# Mutating a minibinder against a Prevotella DUF234 protein

The target is a DUF234 domain-containing protein from Prevotella.

Target sequence: MIFRKIIFYGIVGNVWERLCQTAVSGNELFGHTWGMARRWWGKASVYEDGRKTPVGYENLEFDVVAEAIGDKNTILVGECKWKSADYADRLLAKLKAKTEKAPFSQGKNIVYVLFLKEHPMSDADCCILYPDDVLKYQAE

Starting binder sequence: SDQEKIDEAISNLSKAVSIIRSGDTGAKSMEKLSRYIARFLILLLQMLLKGHEDVMEEKIIAVLQ

In silico complex, binder last:
Amino acid sequence: MIFRKIIFYGIVGNVWERLCQTAVSGNELFGHTWGMARRWWGKASVYEDGRKTPVGYENLEFDVVAEAIGDKNTILVGECKWKSADYADRLLAKLKAKTEKAPFSQGKNIVYVLFLKEHPMSDADCCILYPDDVLKYQAE
Amino acid sequence: SDQEKIDEAISNLSKAVSIIRSGDTGAKSMEKLSRYIARFLILLLQMLLKGHEDVMEEKIIAVLQ
Repeated sequence: MIFRKIIFYGIVGNVWERLCQTAVSGNELFGHTWGMARRWWGKASVYEDGRKTPVGYENLEFDVVAEAIGDKNTILVGECKWKSADYADRLLAKLKAKTEKAPFSQGKNIVYVLFLKEHPMSDADCCILYPDDVLKYQAE
Repeated sequence: SDQEKIDEAISNLSKAVSIIRSGDTGAKSMEKLSRYIARFLILLLQMLLKGHEDVMEEKIIAVLQ
């Protein structure tokens, strides 16, 4: 029973992320047209007390990353959540903190997006897309 | 009807799995696989929004065994 639920929710999470990426790729959102949206994985160096060589690395993962067409200094960074009830301002704060560590974000204008299953418990200063929004951009 | 969409979702998933298990990497098969997966993703999201989580879970797990 619990094993089946773990597998299923893993599938649903991946489905949601893929559909969110498709909703961004090549579409006009938030005043920009976006290139190919993809997951991003990488490392951020961890430094200690002004040292030049990192003392370690932190793994970073982003659900949705895309460059604006015609403006390579603007990057969309999105977080996808398939769960009930969340605090959008807390999610955004965590996403911003993670993004500040990423090498691709340095010196860039970042457009933050939350892709949420349901309307959140709190507002956030970012665009929020819901399943009906995401479905509008799917090719049939 | 919701039942027709559930059936279509499972049919597309089954066809996608069949291609994967066959090991066929021909261009025609990869195009079909892409279409089957894309349709499955959309239908799964639609049926989850309509409250069919339990039946989708049961049927999807059965296909993937």

Every structure and binding outcome here is computed, and none comes from a measurement.

## 1. Design I42F

Predict the consequence of the binder mutation I42F for target engagement.

Prediction: Probably much weaker engagement. I42, on the binder's second helix, rests against target Q138. With phenylalanine there, the binder has no reliable modelled placement. The rigid ring may be too bulky for a site that accommodates isoleucine. The starting design stays.

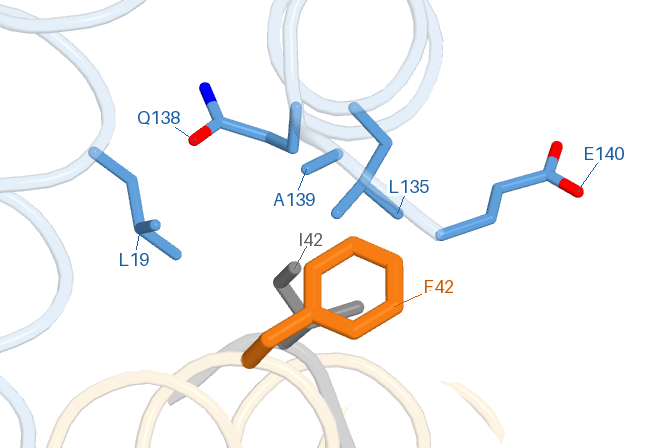
I42F near target L19, L135 and Q138, with the old side chain gray, the new one orange and target residues blue. The close-ups each come from a single predicted structure, whose polar contacts are dashed; the description keeps to bonds found in a majority of the models.

## 2. Design L45A

Would L45A be a gain or a loss for binding?

Prediction: A large loss. Binder L45, on helix 2, nestles among target W16, L19, W82 and L135. The alanine variant yields no dependable complex, plausibly because a lone methyl group leaves this hydrophobic pocket unfilled.

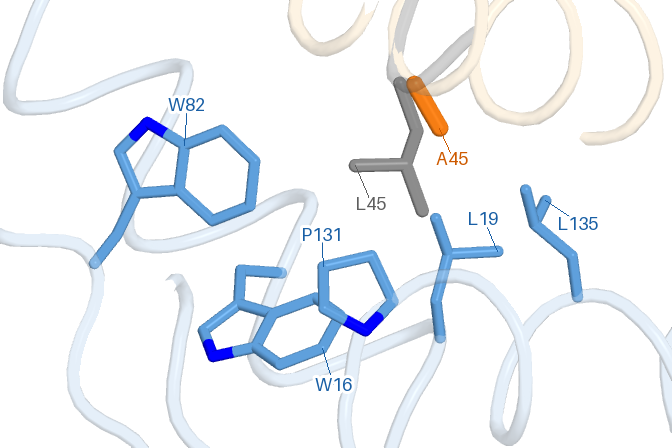
L45A overlaid on the earlier design's pose, among target W16, L19, W82 and L135.

## 3. Design L48W

For the L48W variant, in which direction does binding move, if at all?

Prediction: Sharply downward. Binder L48, a turn further along helix 2, lies against target F8, V12 and W82. With tryptophan, the docking becomes uncertain. The site is hydrophobic, but probably lacks room for a double ring.

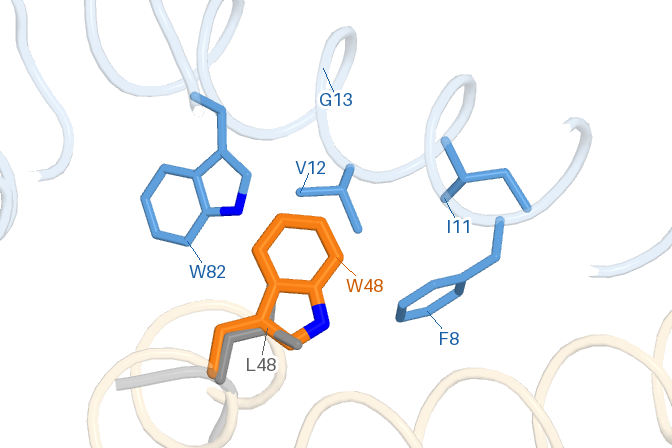
L48W superimposed on the earlier design's pose, beside target F8, V12 and W82.

## 4. Design L13F

Were the binder to carry L13F, how would it fare against the best design so far?

Prediction: Likely better. Position 13 is on binder helix 1, where neither residue keeps a steady contact with the target. The new contacts appear elsewhere: binder F40 meets target I11, and binder M56 and I60 meet target F8. The larger side chain may adjust how the helices sit together, presenting the binding face more favorably. L13F is carried forward.

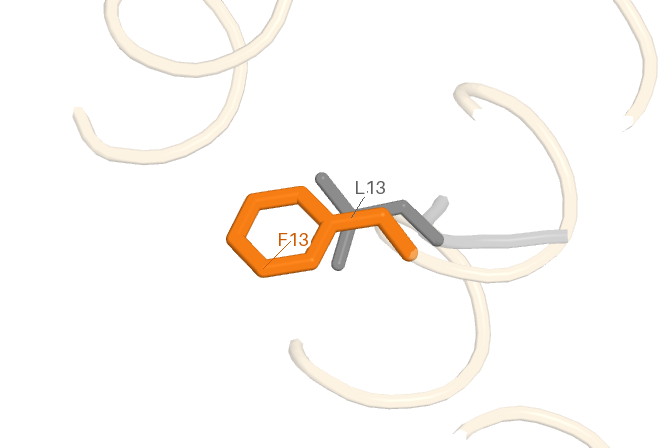
L13F in the binder, with no target residue near enough to be shown.

## 5. Design E57Y

Does the E57Y variant outperform the best design so far?

Prediction: No, they are on par. Binder E57, on helix 3, lies against target K5 and F8 and forms a salt bridge with that lysine. Tyrosine gives up the bridge, keeps both neighbors and reaches target R4. Meanwhile, binder L48 loses target F8 and binder I61 loses target I7. Gains and losses may cancel, and E57 stays.

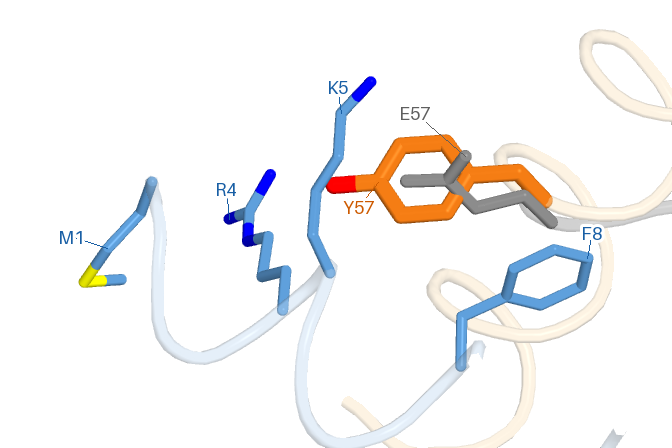
E57Y beside target R4, K5 and F8.

## 6. Design D54E

Does D54E weaken or strengthen binding?

Prediction: Neither, as it holds about steady. Binder D54, on helix 3, forms a salt bridge with target K5 in the starting design but only grazes it once L13F is present. Glutamate keeps the charge and makes no lasting contact, so little seems to be at stake. D54 is retained.

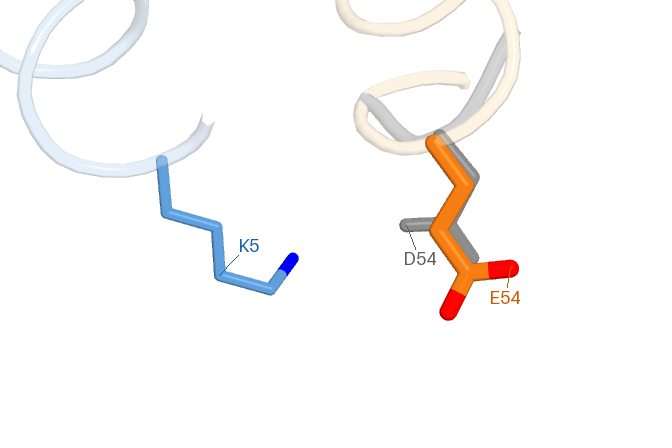
D54E shown with target K5.

## 7. Design L49K

Predict how L49K affects target engagement.

Prediction: Probably far weaker engagement. Binder L49, on helix 2, sits against target P131. Lysine trades this for a salt bridge with target D132, and binder R39 also pairs with target E140. Charge pairs compete with water, and these apparently cannot repay the loss of leucine's nonpolar packing.

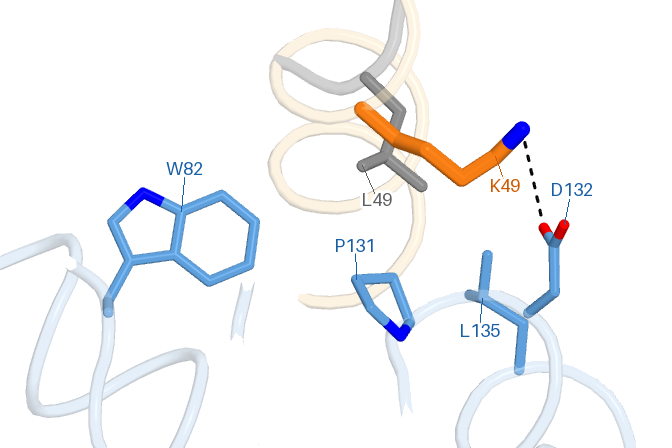
L49K near target W82, P131, D132 and L135.

## 8. Design L48I+I61D+L64E

Would L48I+I61D+L64E be a gain or a loss for binding?

Prediction: A heavy loss. Beforehand, binder L48 contacts target F8, V12 and W82. On helix 3, binder I61 meets target R4 and I7, while binder L64 brushes target I7 and I11. The variant cannot be placed with confidence. Acids facing nonpolar residues are a plausible cause, but the altered branching at position 48 could also matter.

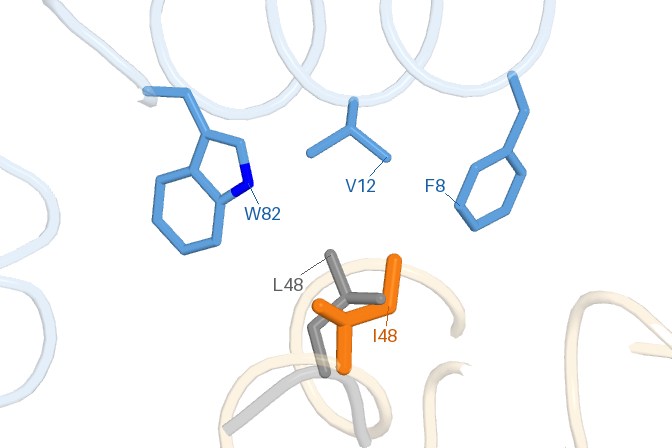
The L48I mutation beside target F8, V12 and W82.

## 9. Design Q46F

For the Q46F variant, indicate the direction of any change in binding.

Prediction: Downward. Binder Q46, on helix 2, leans on target L135, and phenylalanine does the same. An aromatic ring beside leucine looks chemically reasonable, and the contacts do not explain the decline.

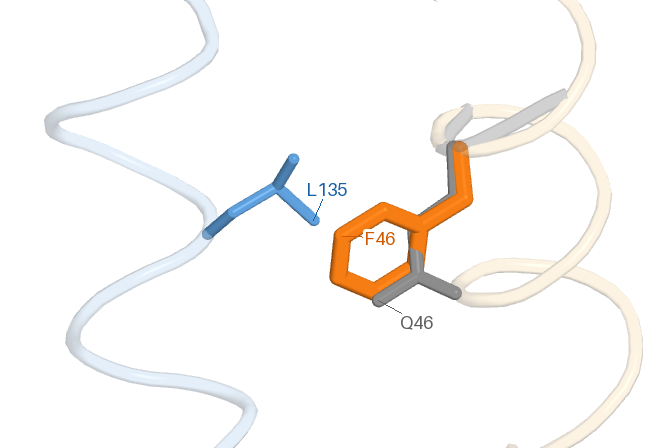
Q46F next to target L135.

## 10. Design L41I+E53L+E57Q

With L41I+E53L+E57Q, how would the binder compare with the best design so far?

Prediction: Likely much worse. Binder L41, on helix 2, touches target V15, R18 and L19. On helix 3, binder E53 lies against target F8 and Y9, hydrogen bonding to the tyrosine, and binder E57 pairs with target K5. No convincing complex emerges for the variant. Leucine's side chain cannot make that hydrogen bond, nor glutamine that salt bridge, but no single mutation can be blamed.

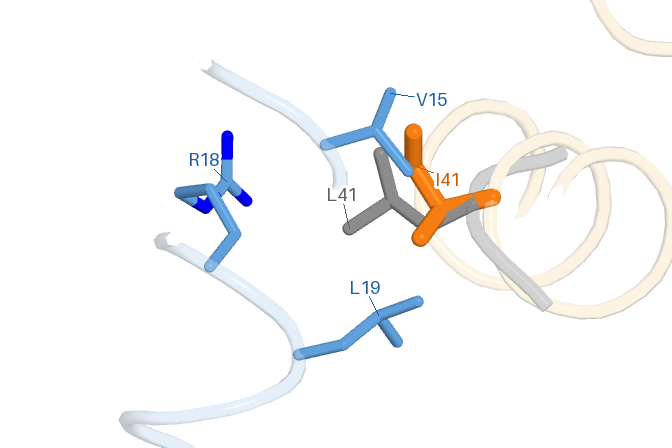
L41I laid over the earlier design's pose, with target V15, R18 and L19.

## 11. Design F40W+D54L+E57L

Is it fair to say that F40W+D54L+E57L outperforms the best design so far?

Prediction: No, it underperforms. Binder F40, on helix 2, rests on target I11, whereas tryptophan only skims target I11 and V15. Binder L54 lacks the aspartate's faint contact with target K5. Binder L57 still meets target K5 and F8, but without a salt bridge. Looser packing and lost charge may both contribute.

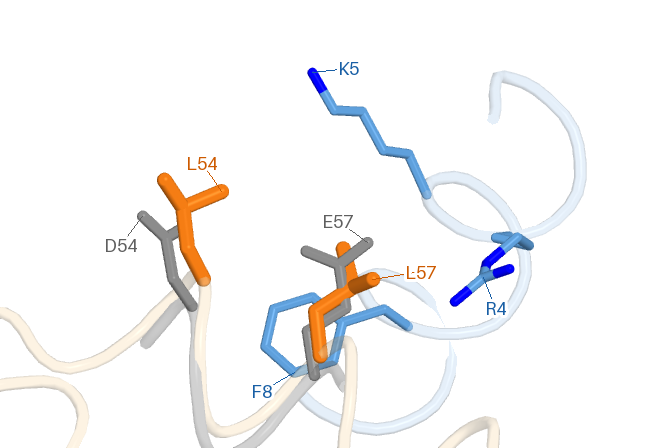
E57L and D54L with target R4, K5 and F8.

## 12. Design F40L+I61W+L64V

Does F40L+I61W+L64V weaken or strengthen binding?

Prediction: It weakens binding greatly. The binder's smaller L40 and V64 make no steady target contact, and its W61 meets target F3 and R4 in place of R4 and I7. Binder E53 also loses target F8 and Y9, hydrogen bond included. Binder R39 gains a salt bridge to target E140 and binder L49 reaches target W82, apparently without compensating. The pattern suggests that the mutations together shift helix 3.

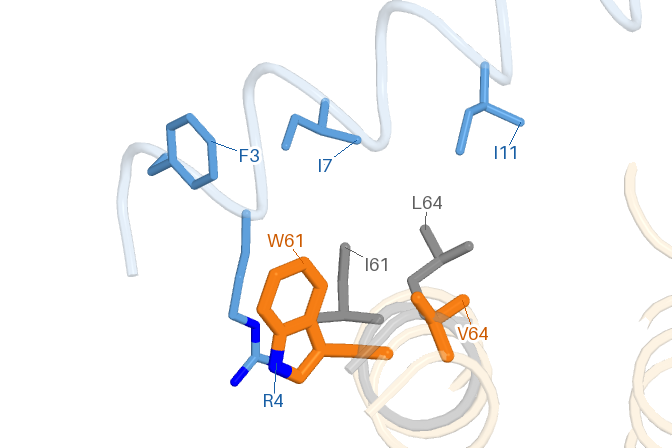
I61W and L64V near target F3, R4, I7 and I11.

## 13. Design L44F+I61L+L64I

Predict the consequence of L44F+I61L+L64I for target engagement.

Prediction: Probably stronger engagement. Binder L44, on helix 2, touches only target V15, while phenylalanine spans target F8, V12 and V15, a hydrophobic stripe along one helix. Binder L61 preserves the contacts with target R4 and I7, and binder I64 just grazes target I11. Elsewhere, binder F40 loses its packing with target I11, and binder L48 loses target F8 and W82. The ring's reach may outweigh these losses, though this design alone cannot assign credit. All three mutations are carried forward.

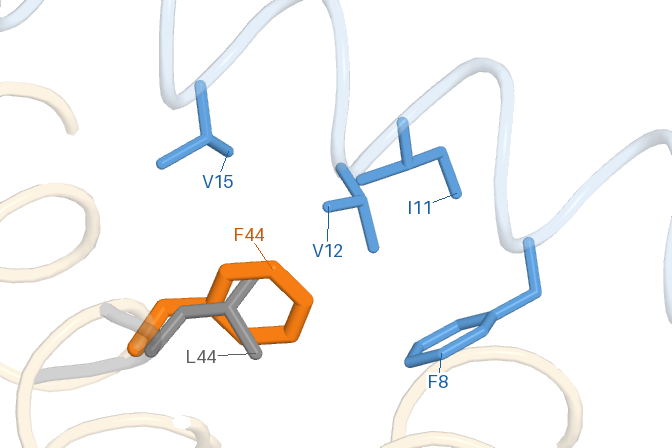
L44F alongside target F8, I11, V12 and V15.

## 14. Design I42Q+E53A+L61R

Would I42Q+E53A+L61R bring a gain or a loss in binding?

Prediction: A large loss. Beforehand, binder I42 meets target Q138, binder E53 hydrogen bonds to target Y9, and binder L61 lies against target R4 and I7. The variant's position on the target is unresolved. Glutamine makes a nonpolar position polar, alanine removes the hydrogen bond acceptor, and arginine may repel target R4. Any of these could contribute.

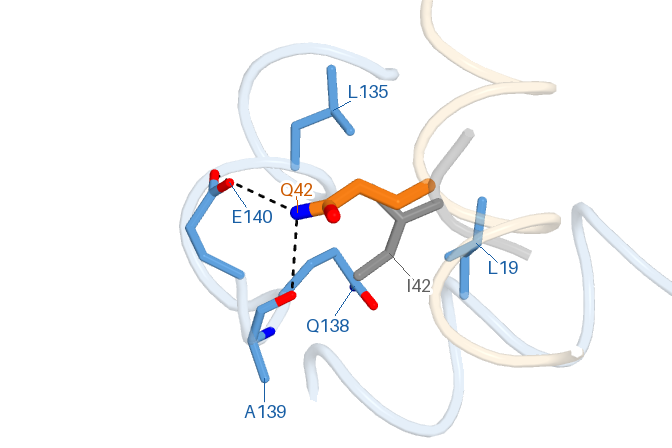
I42Q near target L19, L135 and Q138.

## 15. Design Q46F

With F44, L61 and I64 now in the binder, which way does Q46F move binding, if at all?

Prediction: Downward again. Both glutamine and phenylalanine touch target L135, so the contacts still offer no explanation. The agreement with design 9 suggests a preference that holds across both backgrounds.

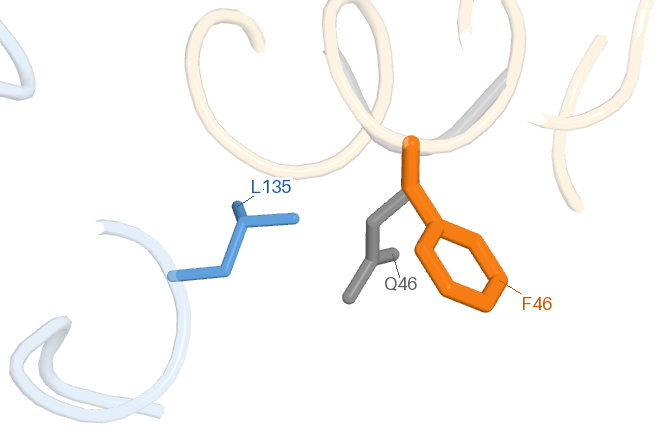
Q46F shown with target L135.

## 16. Design F44L

Were the binder to carry F44L, how would it fare relative to the best design so far?

Prediction: Likely worse. Leucine keeps target V15 but no longer reaches target F8 or V12. Binder L45 picks up target P131 and binder L48 regains target W82, seemingly too little to compensate. This reversal isolates position 44 and supports a role for the ring in design 13's gain. F44 stays.

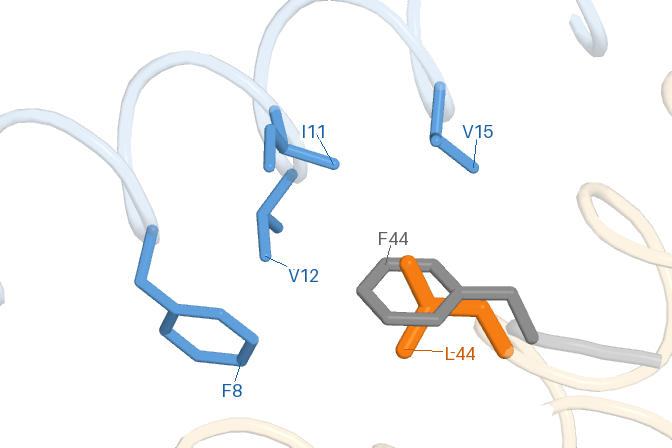
F44L beside target F8, I11, V12 and V15.

## 17. Design L61E

Does the L61E variant outperform the best design so far?

Prediction: No, it falls far short. Binder L61 contacts target R4 and I7. Glutamate forms a salt bridge with the arginine but leaves the isoleucine. As in design 7, a charge pair appears to be a poor exchange for hydrophobic packing.

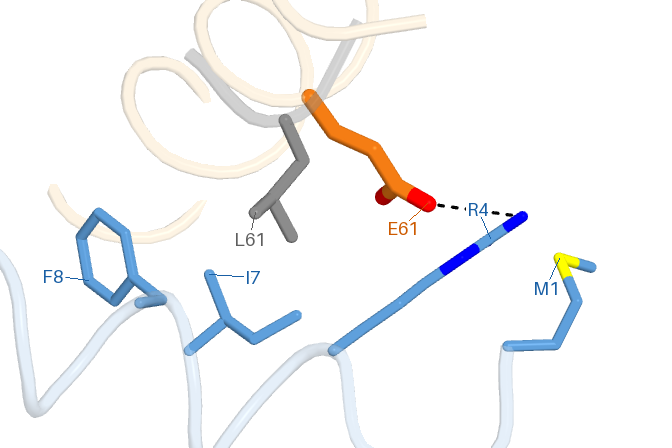
L61E near target R4, I7 and F8.

## 18. Design L41D

Does L41D weaken or strengthen binding?

Prediction: It strengthens binding. In the best design so far, binder L41 touches target V15 and L19. Aspartate keeps both and adds a salt bridge with target R18. Binder I37 also settles against that arginine, and binder F40 regains target I11. The charge probably helps here because the existing packing survives. L41D is kept.

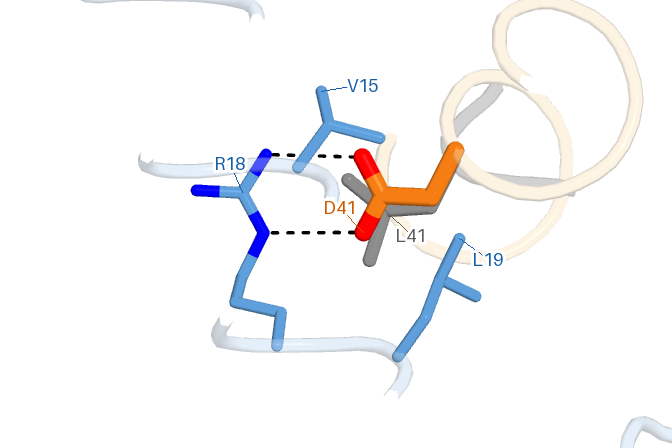
L41D with target V15, R18 and L19.

## What this target wants from a binder

The best design overall carries L13F+L41D+L44F+I61L+L64I. It is predicted to bind far better than the start, with a confidently modelled interface.

Final binder sequence: SDQEKIDEAISNFSKAVSIIRSGDTGAKSMEKLSRYIARFDILFLQMLLKGHEDVMEEKILAVIQ

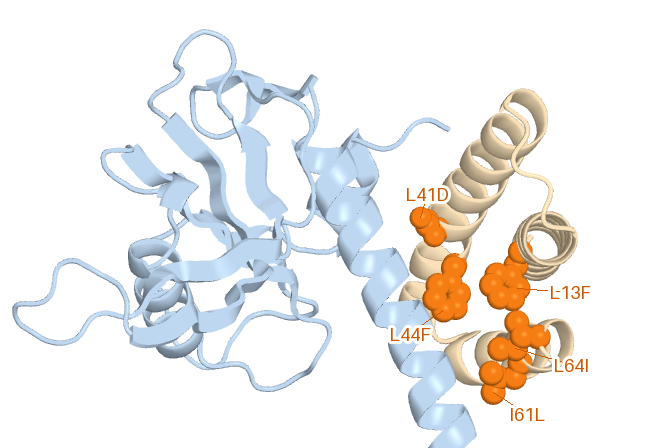
The whole final complex, with the target pale blue, the binder pale orange and side chains that differ from the start as orange spheres.

The predictions favor a largely hydrophobic face on binder helix 2, with side chains sized to their sites. Aromatic F44 covers target F8, V12 and V15, while L45 fills the pocket of target W16, L19, W82 and L135. Around them, binder I42, L48 and L49 supply aliphatic contacts to target Q138, V12 and P131 respectively, and binder F40 meets target I11 and V15. On helix 3, leucine or isoleucine at position 61 suits target R4 and I7. Away from the interface, binder F13 seems to help indirectly.

Charge is favored where it accompanies packing, as with binder D41 beside target R18. Binder E53 keeps its hydrogen bond to target Y9, though it is never mutated alone. Binder positions 54 and 57 look more tolerant, accepting glutamate and tyrosine respectively.

The predictions argue against phenylalanine at binder positions 42 and 46, tryptophan at 48 and alanine at 45, and against giving up nonpolar contacts at 49 or 61 for a salt bridge.